The surface this binder covered was a largely hydrophobic helical stretch, edged with charged side chains and loops, on a nucleoside-diphosphate sugar epimerase/dehydratase from Aeromonas. The binder was a 63-residue helical minibinder. Every structure and binding change here was computed, and none was measured in the lab.

Target sequence: MTHYNLFESAPCCIHLFSFLEFLREQKKIDFMPHSRLDTKGLGRKMLIFGAGEAGKKVHDILKNKYIIMAFVDNDATKHDDILNGLPIISPRTIANIDFDVIYIASQYRKEIYCQLIDDIGIEPKKLIF

Starting binder: SRSLMERRVLKLSEEQIMEVFEIYAKEKGISLKEIKFKSKDEVFDYFEKSPKIKKKIESLLNQ

Co-folded model of the target and the binder:
């Protein structure tokens, strides 16, 4: 099937994602932000990918620890809206923003992880999921 | 049935695990996003055989 050959970039690093997910399952770590926090990241600039209920909760938990710049969402109908006092922006604008880390706050963590790496070119170490 | 290396890795934070994978990628001459393996056991076997990675993991566990 030729559809795969239309992709402009190499497949995402799903192996690393899957390995980290495996370790979390073995540790029985929940998906709440405090259990996965980079404690050395206090004061770092963060984007939250996901402008839904999970993103709101992540913002509320982390707003005193990180400089949260914006929410990112694939849903274009949300762009230009305000959530928790912050703009909701397009993934296409991420490359133009001076951020340190992206927190993936969505049930579609695997798909968004792959999108950020393969389509946008974000380094895996900048992703929290 | 977990290997000894798997038990050691389970004690590391995700930040520490990413530090180990930076060494892994450097040894293979690739970037983090290019990491591929056939199984999780392949990764643990590689960690056990790499002197640099073994030393790094021991150092992280002793912090």
């Amino acid at each position: 099937m030729t559809h795969y050959n239309l992709f402009e970039s190499a497949p995402c690093c799903i192996h690393l994602f899957s390995f980290l997910e495996f370790l979390r399952e073995q540790k029985k770590i929940d998906f709440m932000p405090h259990s996965r926090l980079d404690t050395k990241g206090l004061g770092r600039k963060m984007l939250i990918f996901g402008a839904g209920e999970a993103g709101k909760k992540v913002h509320d938990i982390l707003k005193n620890k990180y400089i949260i710049m914006a929410f990112v969402d694939n849903d274009a109908t949300k762009h230009d809206d305000i959530l928790n006092g912050l703009p909701i922006i397009s993934p296409r604008t991420i490359a133009n923003i001076d951020f340190d880390v992206i927190y993936i706050a969505s049930q579609y963590r695997k798909e968004i992880y792959c999108q950020l790496i393969d389509d946008i070119g974000i380094e895996p170490k900048k992703l929290i999921f | 049935s977990r290997s000894l290396m798997e038990r050691r890795v389970l004690k590391l934070s995700e930040e520490q695990i990413m530090e180990v994978f930076e060494i892994y990628a450097k040894e293979k001459g690739i970037s983090l996003k290019e990491i591929k393996f056939k199984s999780k056991d392949e990764v643990f076997d590689y960690f056990e055989k790499s002197p640099k990675i073994k030393k790094k993991i021991e150092s992280l566990l002793n912090q």

Each mutant carried one substitution and was compared with the incumbent, the best design up to that point, beginning with the starting binder.

With F21K, predicted affinity fell steeply. The binder's F21, in its second helix, had rested against target L16 and F19, and the mutant had no reliable pose. A charge among those greasy side chains was probably costly to bury.

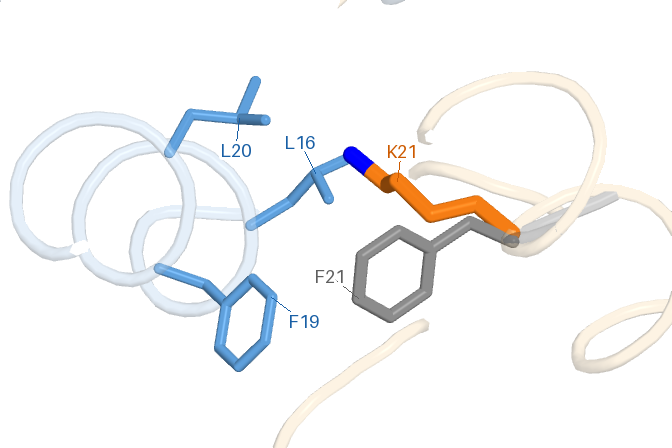
F21K overlaid on the incumbent's pose near target L16, F19 and L20, with the old side chain gray, the new one orange and target residues blue. The close-ups each come from a single predicted structure, whose polar contacts are dashed; a bond that most other predictions lack is treated as absent in the text.

For K33V, the computed strength of binding shrank drastically. The binder's K33, in the loop after the second helix, had lain against target I117. The mutant could not be placed with confidence, perhaps because short, branched valine lacked lysine's reach.

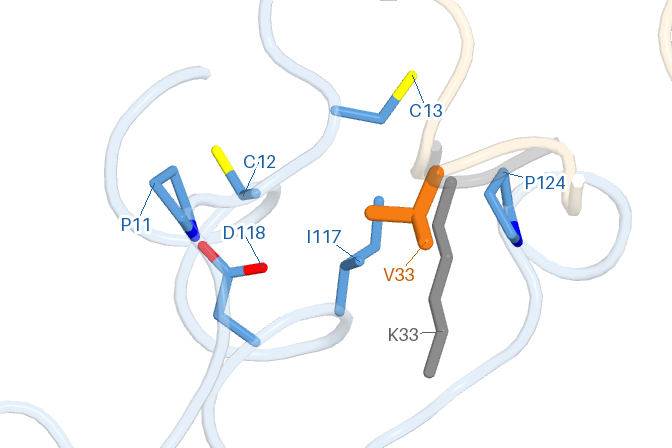
K33V overlaid on the incumbent's pose near target C13, I117 and P124.

L32Y loosened the modelled grip. Leucine in that same loop had touched target P124, and tyrosine kept that contact while also reaching target L16. The added contact did not explain the decline, though a bulkier ring with a polar tip may have fitted less comfortably.

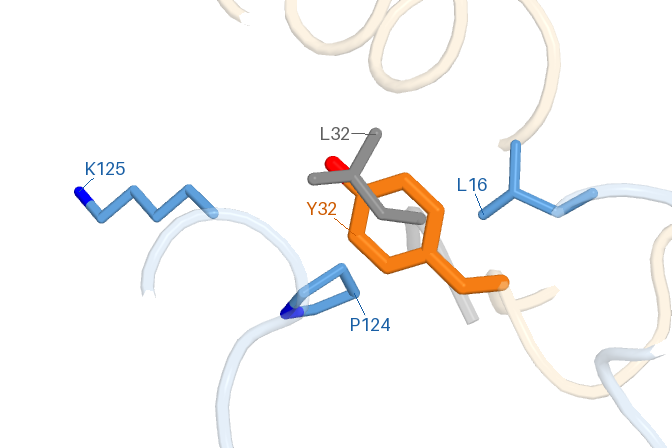
L32Y beside target L16, P124 and K125.

F21M underperformed the incumbent in predicted binding. Methionine still met target L16 and F19, while binder K40 gained a hydrogen bond to target S18 and binder F44 reached target L23. However, the binder lost L10's contact with target K27, E14's packing on target R24 and E22's salt bridge to target K125. Hydrophobicity seemed to preserve the pose, with a rigid ring seating it better than a flexible chain.

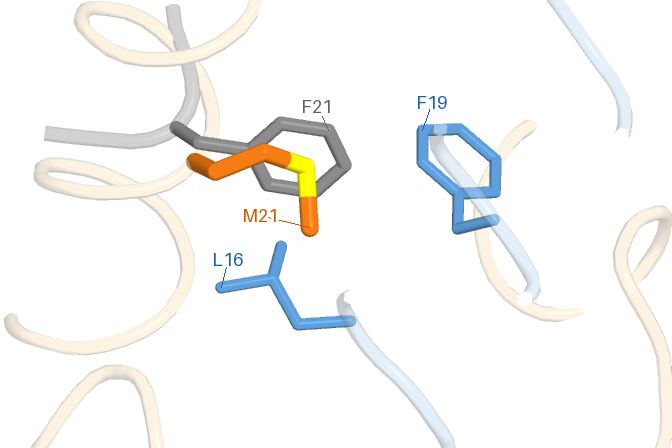
F21M beside target L16 and F19.

With K33F in place, the binder was expected to bind far worse. Phenylalanine might have suited target I117, yet no dependable pose emerged, suggesting that a large hydrophobic group could not stand in for lysine.

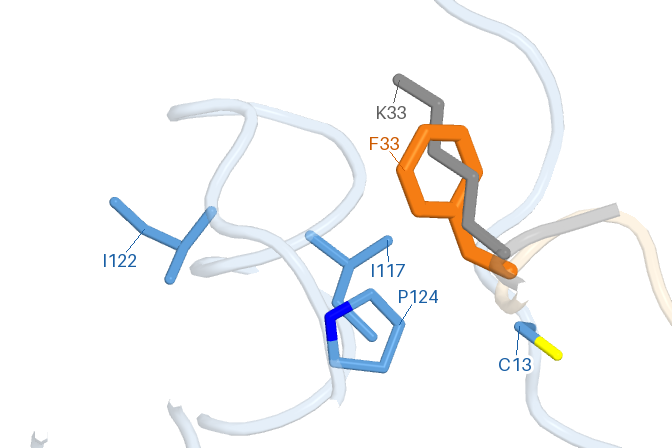
K33F overlaid on the incumbent's pose near target C13, I117 and P124.

K33Y left predicted affinity badly compromised, again without a trustworthy pose. Since valine and both aromatics fared alike, lysine's flexibility or charge probably mattered, although its contact with target I117 could not distinguish the two.

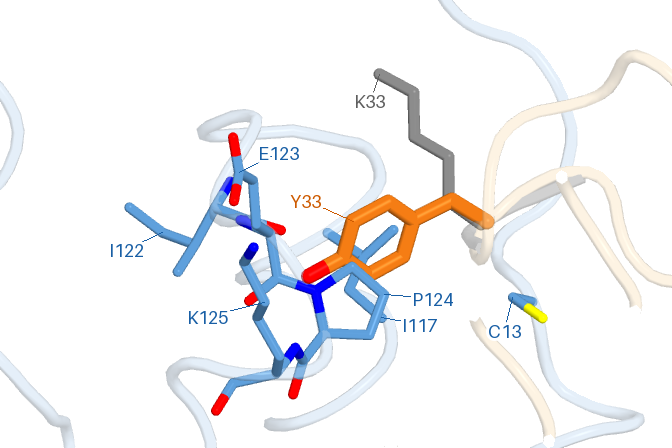
K33Y overlaid on the incumbent's pose near target I117, E123 and P124.

When F37T was made, computed affinity dropped sharply. The binder's F37, in the loop before the third helix, had nestled against target H15 and F19 and hydrogen-bonded to H15 through its backbone. The mutant found no convincing placement, and threonine was presumably too small to replace that ring.

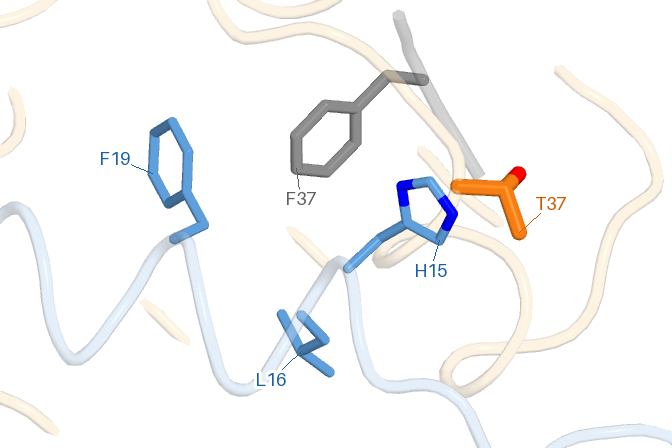
F37T overlaid on the incumbent's pose near target H15, L16 and F19.

For V9P, predicted binding became much weaker. Valine in the binder's first helix had leaned on target L23, and with proline the pose was uncertain. Proline lacks a backbone NH and may have distorted the helix as well as disturbing that hydrophobic contact.

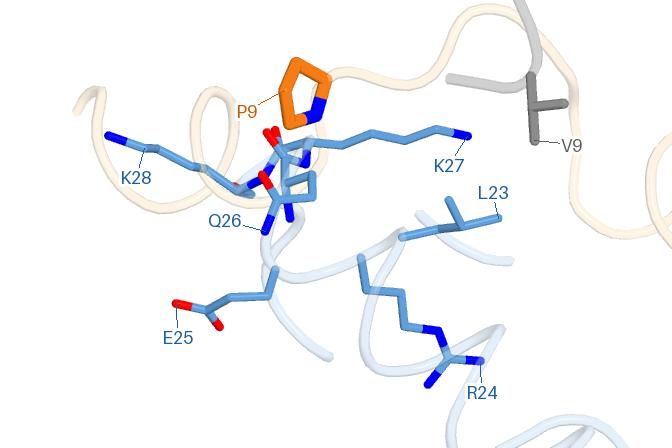
V9P overlaid on the incumbent's pose near target L23, Q26 and K27.

E14H tightened the modelled grip. Glutamate in the binder's second helix had formed a salt bridge with target R24. Histidine instead settled against target L20, I128 and F129 and hydrogen-bonded to the backbone of target L127. Binder R2 gained a salt bridge to target D30, and binder M18 and K33 reached target L20 and C13 respectively, while binder L10 lost target K27. A ring able to both pack and hydrogen-bond apparently suited this site better than an acid. This mutant became the incumbent.

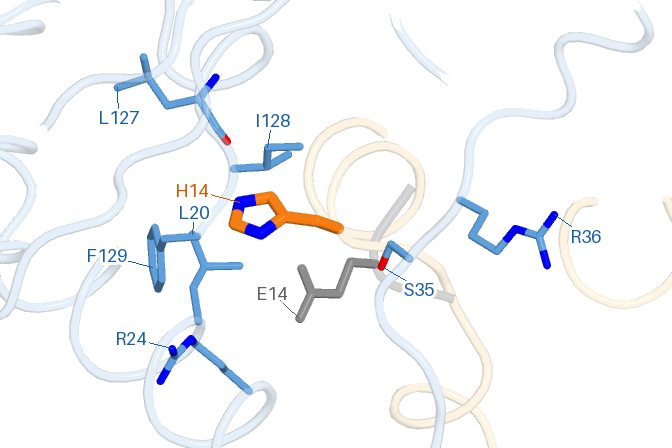
E14H beside target L20, R24, L127, I128 and F129.

F37Y fell far short of the new incumbent in predicted binding and gave no reliable pose. Tyrosine added only a hydroxyl to the ring that had sat on target H15 and F19, so the site may have had little tolerance for extra length or polarity.

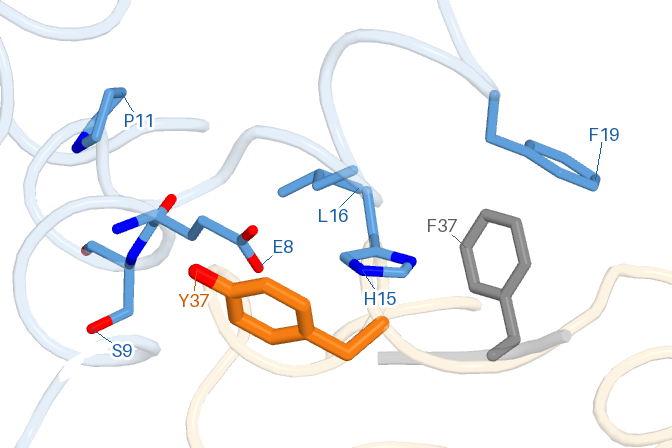
F37Y overlaid on the incumbent's pose near target P11, H15 and F19.

With L12Q, the binder was expected to hold the target much more weakly, and its placement was unresolved. Binder L12, between the first two helices, had hydrogen-bonded to target K27 through its backbone. Glutamine could offer the same backbone, so that contact did not explain the result.

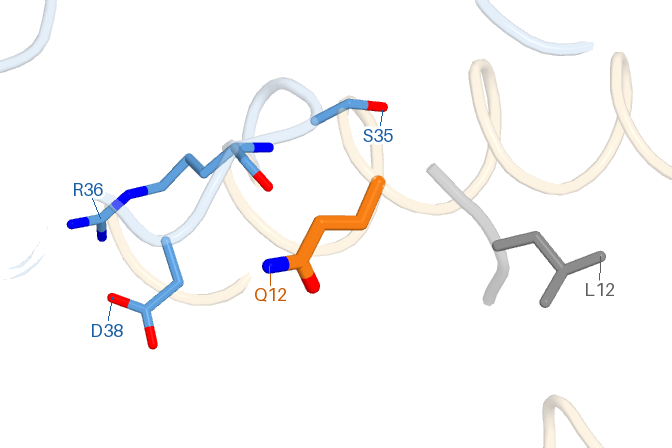
L12Q overlaid on the incumbent's pose near target S35, R36 and D38.

K36L severely reduced computed affinity. The binder's loop residue K36 had lain along target H15, and the mutant had no dependable pose. Leucine may have lacked the length or charged tip needed there.

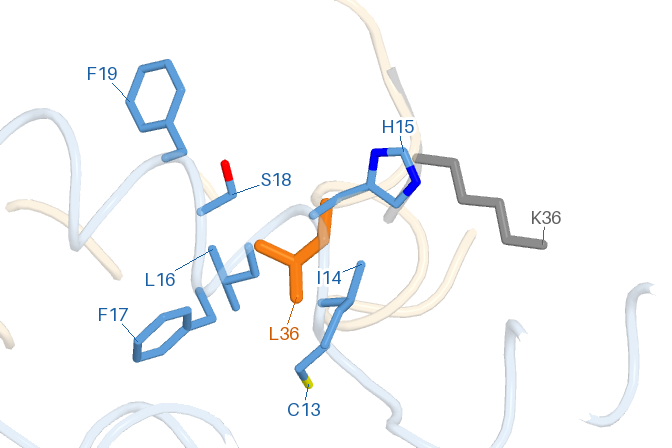
K36L overlaid on the incumbent's pose near target H15, L16 and F19.

With L12Y, predicted affinity plunged, and again no pose could be trusted. As neither glutamine nor tyrosine was tolerated, leucine may have shaped the binder's own turn, positioning its backbone for target K27.

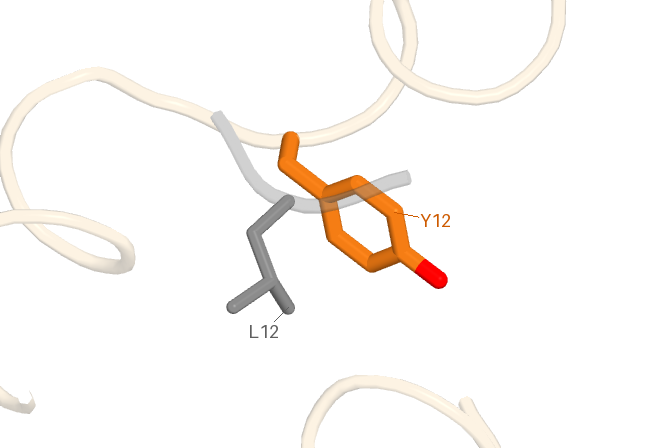
L12Y overlaid on the incumbent's pose, with no target residue close enough to draw.

For H14D, the modelled strength of binding shrank greatly. Aspartate paired with target R24, as the original glutamate had, but gave up histidine's contacts with target L20, L127, I128 and F129. The accompanying gains at binder R2, M18 and K33 vanished too, although binder E15 now touched target D38 and K40. With both acids trailing histidine, filling the hydrophobic site looked more valuable than the salt bridge.

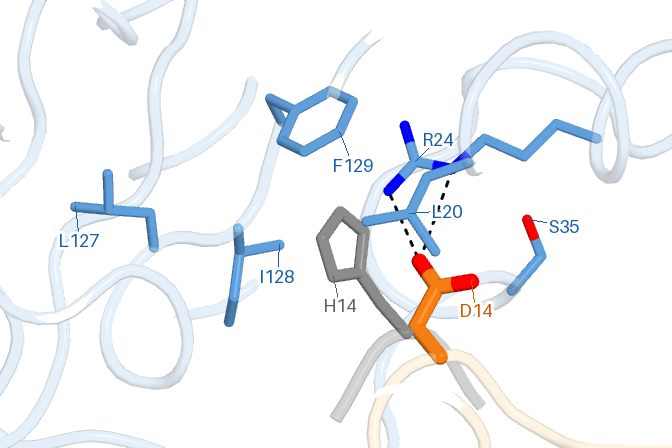
H14D beside target L20, R24, I128 and F129.

E22G neither tightened nor loosened the predicted grip appreciably. In the incumbent, this second-helix glutamate only grazed target K125, and glycine made no lasting contact, so there was probably little to lose. The substitution was not carried forward.

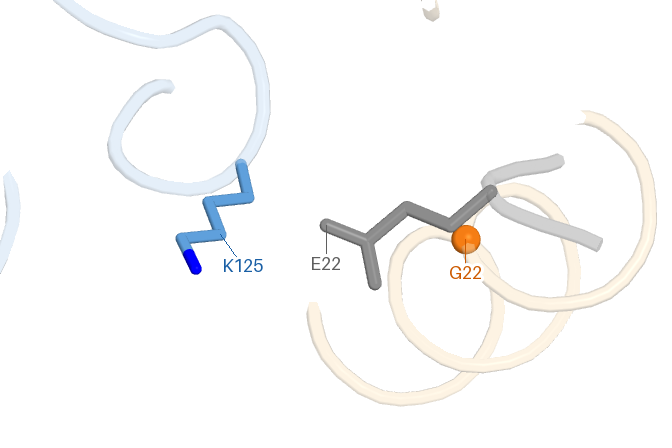
E22G beside target K125.

E15L outperformed the incumbent by a wide margin in predicted binding. The second-helix glutamate had been salt-bridged to target R44, whereas leucine lay against target I128 and D38 and made a backbone hydrogen bond to D38. Binder H14 gained its own backbone bond to that aspartate, binder S13 reached target K40, and binder E22 packed against target K125. In the starting design, E15 had sat near the like-charged target D38, so removing the acid plausibly let the backbone approach while leucine covered I128. E14H/E15L became the incumbent.

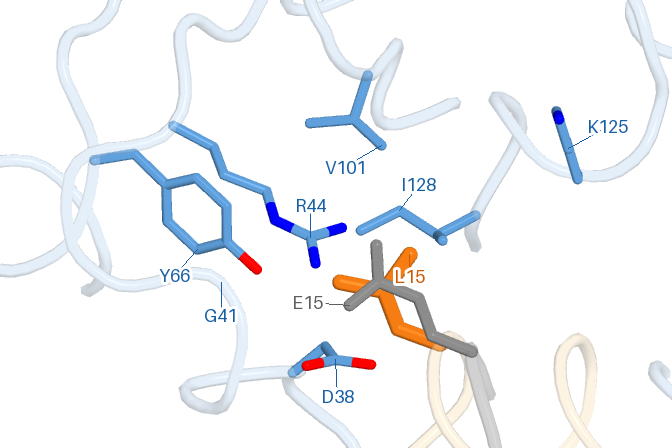
E15L beside target D38, R44 and I128.

With M18V in place, the binder was expected to bind less well. Valine in the second helix retained methionine's partners, target L20, P124 and K125, and binder L15 also reached K125. But binder H14 and L15 lost their backbone bonds to target D38, and binder S13 lost target K40. The shorter, branched side chain may have changed how the helix sat.

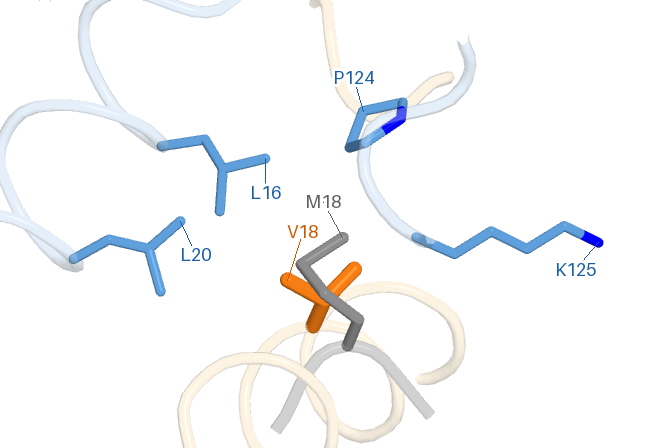
M18V beside target L20, P124 and K125.

F37R left modelled affinity heavily impaired, with no convincing pose. Arginine replaced the ring on target H15 and F19 with a long, charged chain. Together with threonine and tyrosine, this pointed to a site that preferred a compact, nonpolar aromatic.

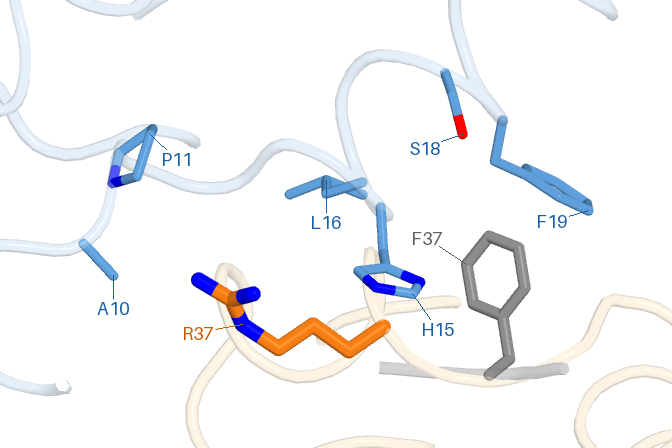
F37R overlaid on the incumbent's pose near target H15, S18 and F19.

When V9D was made, predicted affinity declined. Aspartate lost valine's hold on target L23, and the pose shifted. Binder M5, R7 and K11 picked up target F22, K28 and D30 respectively, but binder R2 lost target Q26 and D30, and binder E6 lost target F22. As with proline, the first helix seemed to miss a hydrophobic side chain on an ordinary backbone.

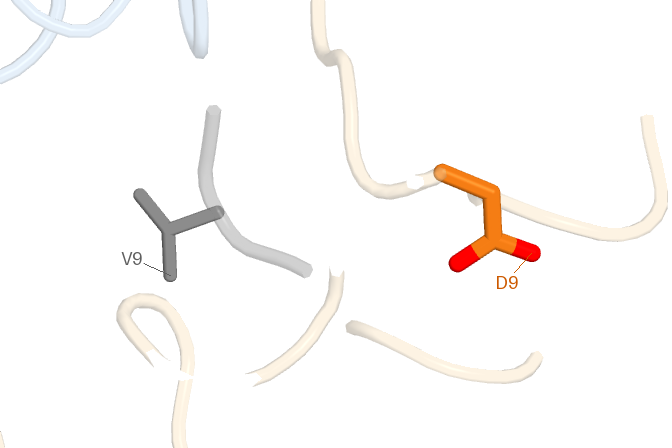
V9D, with the previous binder overlaid on the new pose and no target residue close enough to draw.

The best design overall was E14H/E15L, which had a confidently modelled interface and was predicted to bind far better than the starting binder.

Final binder: SRSLMERRVLKLSHLQIMEVFEIYAKEKGISLKEIKFKSKDEVFDYFEKSPKIKKKIESLLNQ

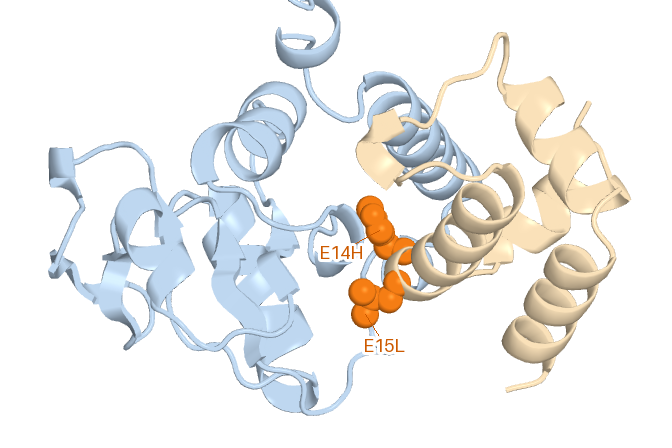
The final complex, with the target pale blue, the binder pale orange and the substituted side chains as orange spheres.

The predictions favored hydrophobic cover for target L16, F19, F22 and L23. On the binder, that meant phenylalanine at 21 and 37 and valine at 9, with L10, I17, V43 and F44 contributing contacts that were never varied. Toward the target's C-terminal end, they favored histidine at binder 14 for packing and hydrogen bonding, leucine at 15 beside target I128 and D38, and methionine over valine at 18. The binder's loops did best with leucine at 12 and 32 and lysine at 33 and 36, while the side chain at 22 appeared dispensable in the one background tested.

The things to avoid, by these predictions, were acids at binder 9, 14 and 15, proline at 9, a positive charge at 21, polar groups at 37, and bulky or branched replacements in the loops. Salt bridges to target R24 and R44 were worth trading for close packing and backbone hydrogen bonds.